# Substitutions in a minibinder against a SnoaL-like domain-containing protein

The target is a SnoaL-like domain-containing protein from Actinomycetes.

Target sequence: MTDDRAQDPVATARIAAAKAYVDALVSHRSGDVSLHPDCTRVEFGIKTGRNGPHIARSLARGPQFRLIHRISGFEAEVDGHTVTTRYFVHVHPKPLGLAAPVSETFVIDEDDRIRAIVARFGVPRRLRD

Starting binder sequence: SEQELEEEFGRHLKDVVLNPNSPKHFANFRNAFRKLADFYLKAGEITKAEHAESYRMIAALGQ

All structures and changes in binding here are predictions, not measurements.

## Contacts with target Ile46, Arg126 and Pro95

Is the variant with p.Leu18Arg and p.Ile58Leu a weaker or stronger partner than the starting binder, our initial reference? Much weaker, by prediction. Leu18, in binder helix 1, rests against target Glu43 and Ile46, whereas arginine only grazes target Phe44 and Ile46. In helix 3, Leu58 loses the hold that isoleucine has on target Pro93. Poorer nonpolar packing is a likely cause, but the blame cannot be divided between the substitutions.

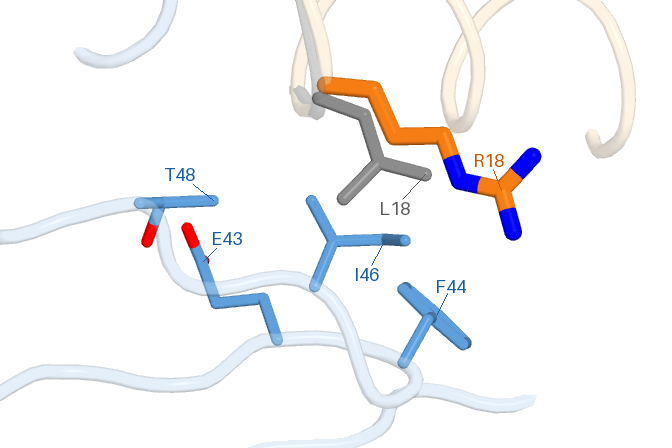
The p.Leu18Arg site, with the old side chain gray, the new one orange, and target Glu43, Phe44, Ile46 and Thr48 blue. Throughout, dashed lines are the polar contacts of just the one model drawn; the discussion ignores those that don't recur across predictions.

Say we engineer p.Glu45Gln into the binder: gain, loss, or no real change in binding? No real change is predicted. This loop residue keeps its backbone hydrogen bond to target Arg126. Glutamine adds further hydrogen bonding and packing with that arginine, perhaps only making up for the lost negative charge. The reference stays.

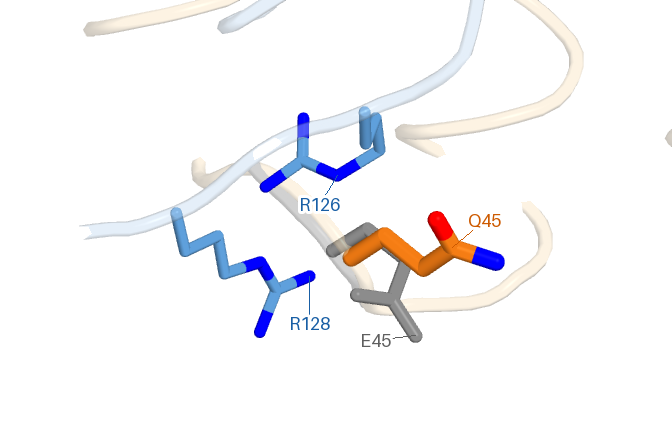
Binder p.Glu45Gln beside target Arg126 and Arg128.

Do p.Glu53Asp and p.Ser54Met together reduce the binder's affinity? Yes, predicted affinity falls, and neither is kept. In helix 3, the shorter Asp53 no longer reaches target Pro95, while Met54 trades target Pro93 for Pro95 and retains Leu96. Binder Ala37, Glu45 and Glu50 also lose their respective contacts with target Leu96, Arg126 and Pro95. The pair seems to unsettle the whole patch.

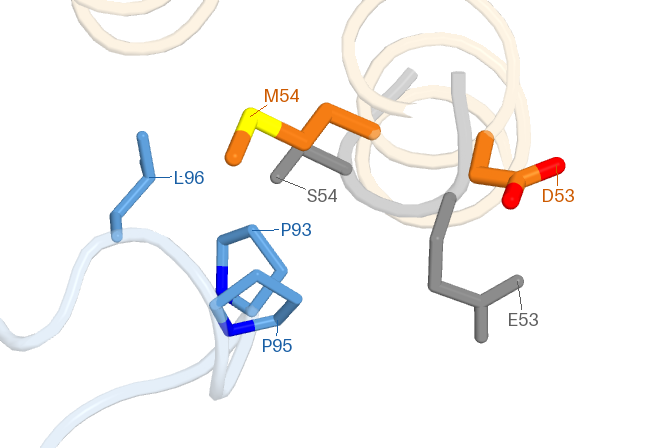
Binder p.Ser54Met and p.Glu53Asp with target Pro93, Pro95 and Leu96.

## Around target Gln64, Leu67 and Val123

Does combining p.Val16Met with p.Glu53Val strengthen or weaken the complex? It greatly weakens the modelled complex, so the reference stands. Binder residue 16, in helix 1, shifts from target Gln64 to Leu67, and Val53 loses touch with target Pro95. The salt bridge from binder Glu6 to target Arg125 disappears, as does the contact of binder Ile58 with target Pro93. Either substitution, or both, could be responsible.

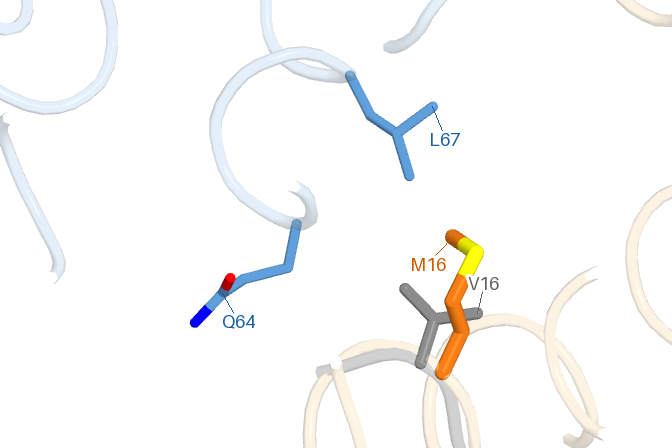
Binder p.Val16Met near target Gln64 and Leu67.

Is the variant with p.Pro20Asn and p.Glu53Asp a weaker or stronger partner? Weaker, the prediction says, and it is set aside. Binder Pro20 sits in a loop against target Pro63 and Gln64, but asparagine makes no lasting contact. Binder Asn21 takes up those partners, hydrogen bonding to Gln64, while binder Val16 lets go of it. Proline's rigid ring may suit this loop, although Asp53, which only brushes target Pro95, could also explain the loss.

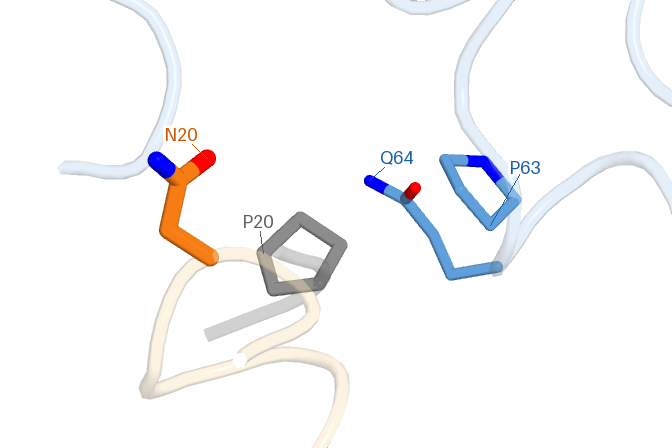
Binder p.Pro20Asn next to target Pro63 and Gln64.

Say we put p.Glu7Lys into helix 1: does binding gain, lose or hold steady? It is predicted to hold steady, and the reference is unchanged. Both side chains lie against target Val123, probably through their methylene groups, which survive the charge reversal. Binder Glu6 loses its salt bridge to target Arg125, suggesting that this bridge contributes little.

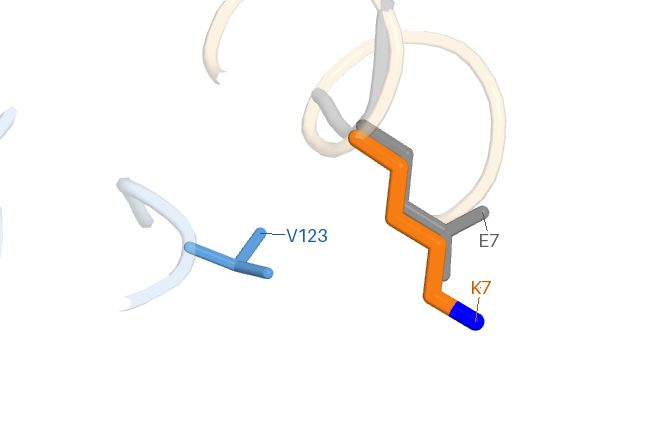
Binder p.Glu7Lys alongside target Val123.

Does p.Phe29Val reduce the binder's affinity? No, it raises predicted affinity, and this variant becomes the reference. Phe29, in helix 2, touches target Leu67, while valine has no stable target contact. Elsewhere, binder Val17 gains target Glu43 and binder Phe33 gains target Val91. Removing the bulky ring may let the helices settle more favorably against the target.

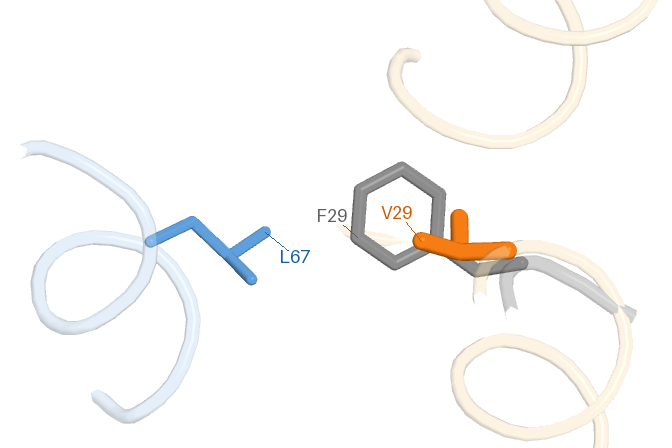
Binder p.Phe29Val with target Leu67.

## Along binder helices 1 and 3

Does p.Lys14Arg strengthen or weaken the complex? Neither, as modelled, so Lys14 stays. Both residues offer a long, positively charged side chain that runs from helix 1 to target Phe44. The backbone hydrogen bond between binder Glu45 and target Arg126 is lost without evident cost.

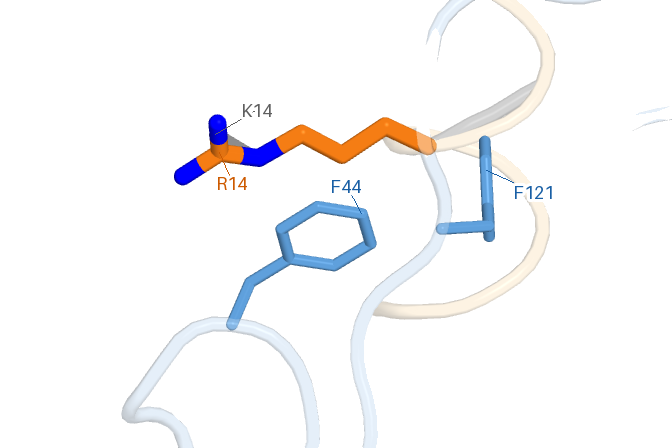
Binder p.Lys14Arg near target Phe44 and Phe121.

Is the p.Val17Ile variant a weaker or stronger partner? Apparently neither, according to the prediction. Val17, in helix 1, contacts target Glu43 and Phe121, whereas the slightly larger isoleucine meets target Gln64 instead. The exchange seems roughly even, and valine remains.

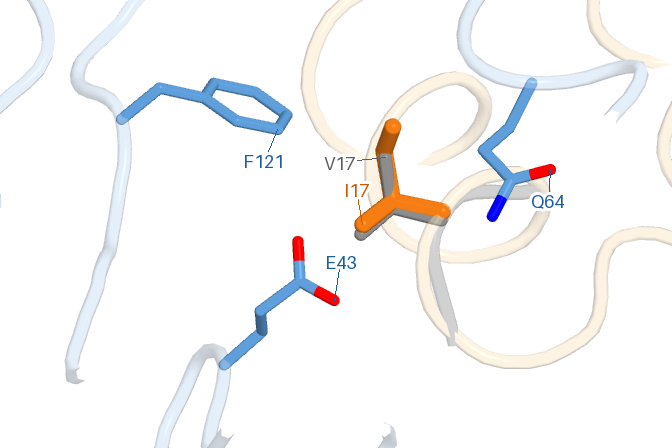
Binder p.Val17Ile among target Glu43, Gln64 and Phe121.

Say we introduce p.Glu6Leu: gain, loss, or no real change? A predicted gain, making this variant the reference. Before the substitution, Glu6 in helix 1 leans on target Arg125 but no longer forms a salt bridge with it. Leucine keeps that partner, and may fit the arginine's hydrocarbon stem without the cost of stripping water from a carboxylate. The gain comes even though binder Tyr40 parts from target Leu96 and Leu98.

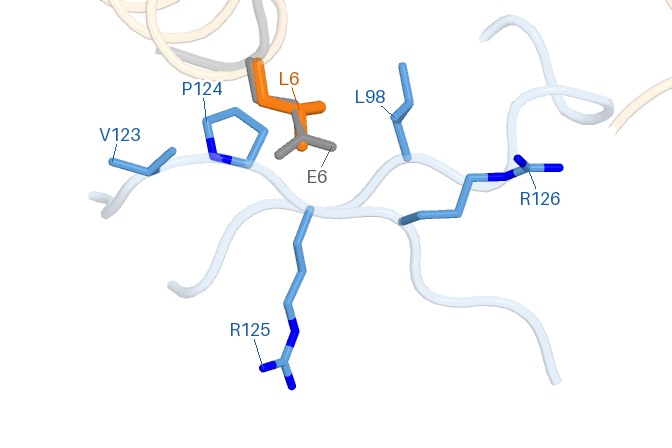
Binder p.Glu6Leu with target Leu98, Val123, Pro124, Arg125 and Arg126.

Does p.Glu53Met reduce affinity for the target? No, computed affinity stays about the same, and Glu53 is retained. Methionine reaches from helix 3 to target Pro95, just as glutamate does. Since the shorter aspartate and valine largely lose this contact, reach seems to matter more than charge in maintaining it.

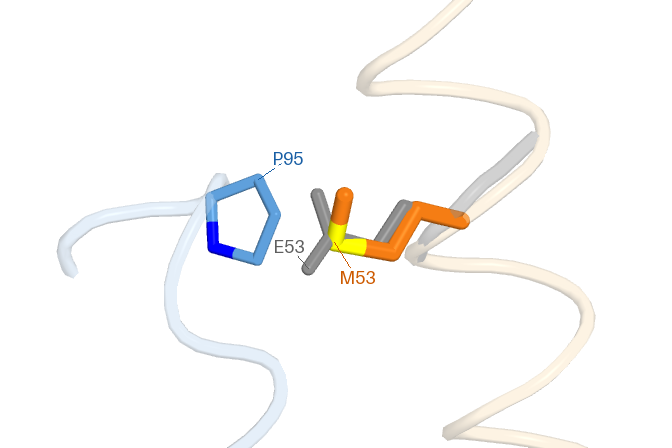
Binder p.Glu53Met beside target Pro95.

Does p.Arg11Glu strengthen or weaken the complex? It is expected to do neither. Neither side chain at this helix 1 position steadily engages the target, which may be why reversing the charge is tolerated. A salt bridge between binder Glu45 and target Arg128 disappears with no clear penalty, and the reference stands.

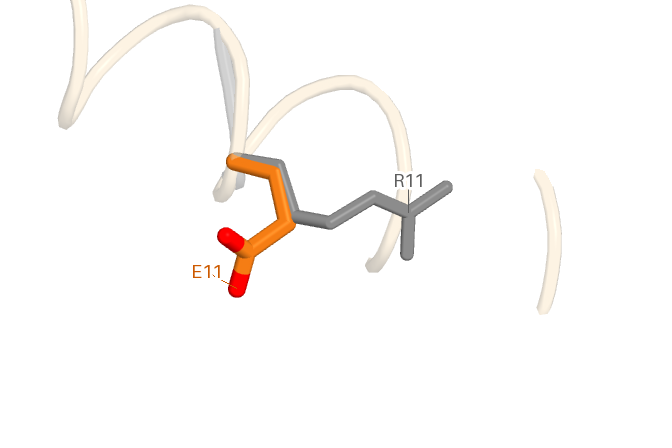
Binder p.Arg11Glu, with no target residue near enough to draw.

## Target His92 to Leu96 and Val123 to Arg128

Is the variant with p.Phe33Leu and p.Leu61Ile a weaker or stronger partner? Stronger, by prediction, and both substitutions enter the reference. Phe33, in helix 2, spans target Val91, His92, Pro93 and Leu98, while leucine keeps only Pro93. In the binder's terminal loop, residue 61 stays against target Leu67. Binder Ile46 and Met57 gain target Leu96 and Lys94 respectively, and binder Phe26 loses target Leu67. A smaller residue 33 may let its neighbors fit better, but neither substitution is tested alone.

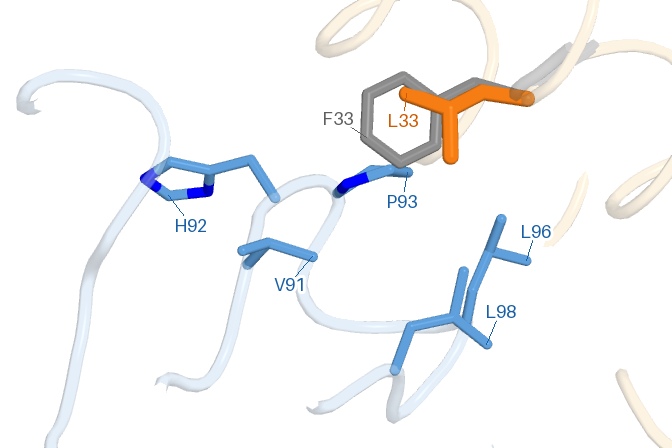
Binder p.Phe33Leu with target Val91, His92, Pro93, Leu96 and Leu98.

Say we combine p.Glu45Ser and p.Met57Glu: is binding gained, lost or unchanged? Essentially unchanged, as computed, so neither is carried forward. Ser45 preserves the loop's backbone hydrogen bond to target Arg126 and adds hydrogen bonding to Arg126 and Arg128. Glu57, in helix 3, still lies against target Pro93 and Lys94, swaps methionine's packing on target His92 for a hydrogen bond, and bonds to the Lys94 backbone. The new bonds may merely repay the cost of taking polar groups out of water.

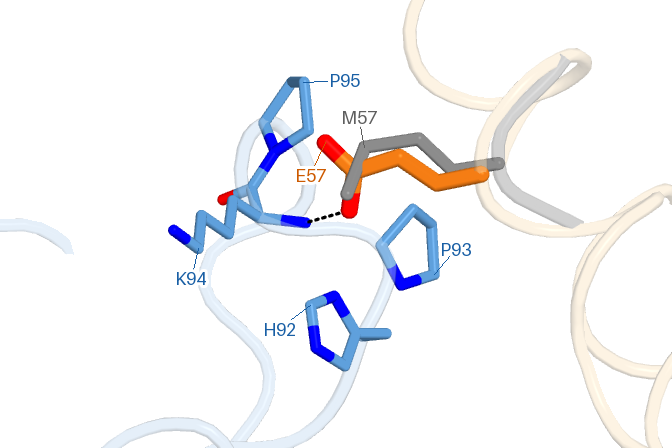
Binder p.Met57Glu with target His92, Pro93, Lys94 and Pro95.

Does p.Glu53Arg reduce the binder's affinity? No, it leaves predicted affinity much as it is, and the reference holds. Arginine maintains the contact from helix 3 to target Pro95. Negative, neutral and positive side chains thus all serve here, plausibly because each is long enough to meet the proline ring.

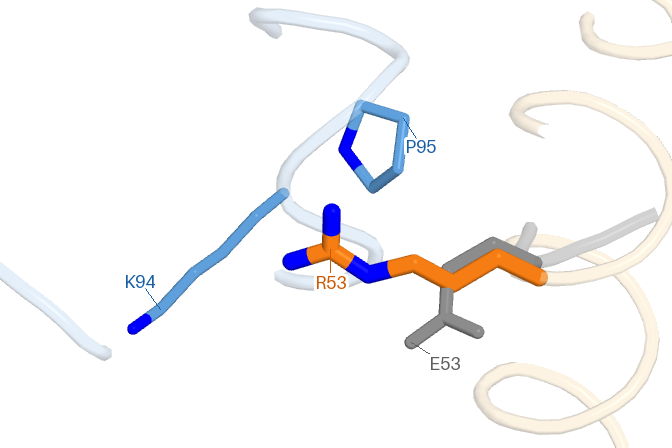
Binder p.Glu53Arg near target Lys94 and Pro95.

Does p.Glu7Lys, now with binder Leu6 beside it, strengthen or weaken the complex? Neither, in the prediction, so Glu7 stays. Lysine again preserves the contact with target Val123, supporting the inference that this contact is indifferent to the sign of the charge.

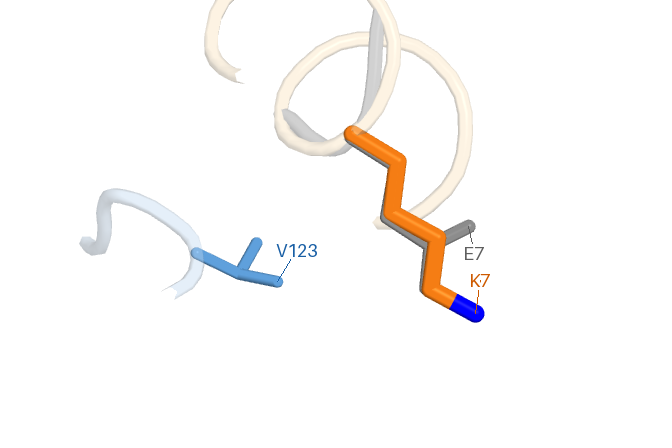
Binder p.Glu7Lys next to target Val123.

## The whole interface

The best variant carries p.Glu6Leu, p.Phe29Val, p.Phe33Leu and p.Leu61Ile. It is predicted to bind far better than the starting binder, with a confidently modelled interface.

Its sequence: SEQELLEEFGRHLKDVVLNPNSPKHFANVRNALRKLADFYLKAGEITKAEHAESYRMIAAIGQ

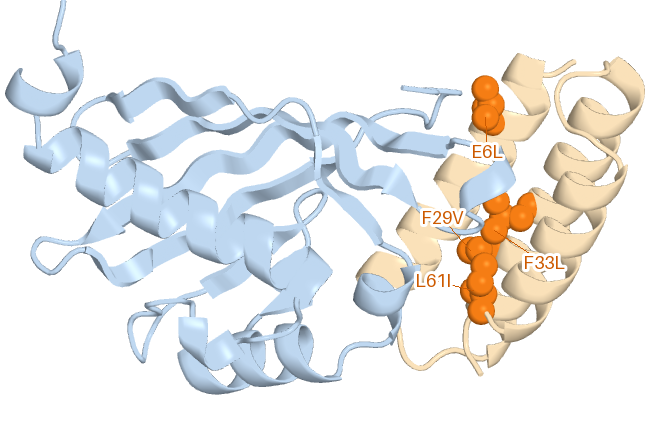
The final complex, with the target pale blue, the binder pale orange, and side chains that differ from the start as orange spheres.

The predictions favor a largely nonpolar binding face. In helix 1, leucine is preferred to glutamate at position 6, against target Arg125. Binder Phe9 covers target Val91, Leu98 and Pro124, binder Leu13 and Val17 meet target Phe121, and binder Leu18 meets target Glu43 and Ile46. Binder Val16, Pro20 and Phe26 gather around target Pro63 and Gln64. Of these, Phe9, Leu13 and Phe26 are never varied, so their importance is inferred from contacts alone.

In helix 2, the predictions favor less bulk: valine at 29, and leucine at 33 when paired with Ile61. Binder Ala37, Ile46, Ser54, Met57 and Ile58 line the target stretch from His92 to Leu96, where a long side chain of any charge serves at binder position 53. Charge reversals at binder positions 7 and 11, and extra hydrogen bonds at 45 and 57, bring no predicted benefit.

The predictions disfavor variants that shorten binder residue 53, or that disturb the packing of binder Val16, Leu18, Pro20, Ser54 or Ile58, though each of these warnings rests on paired substitutions.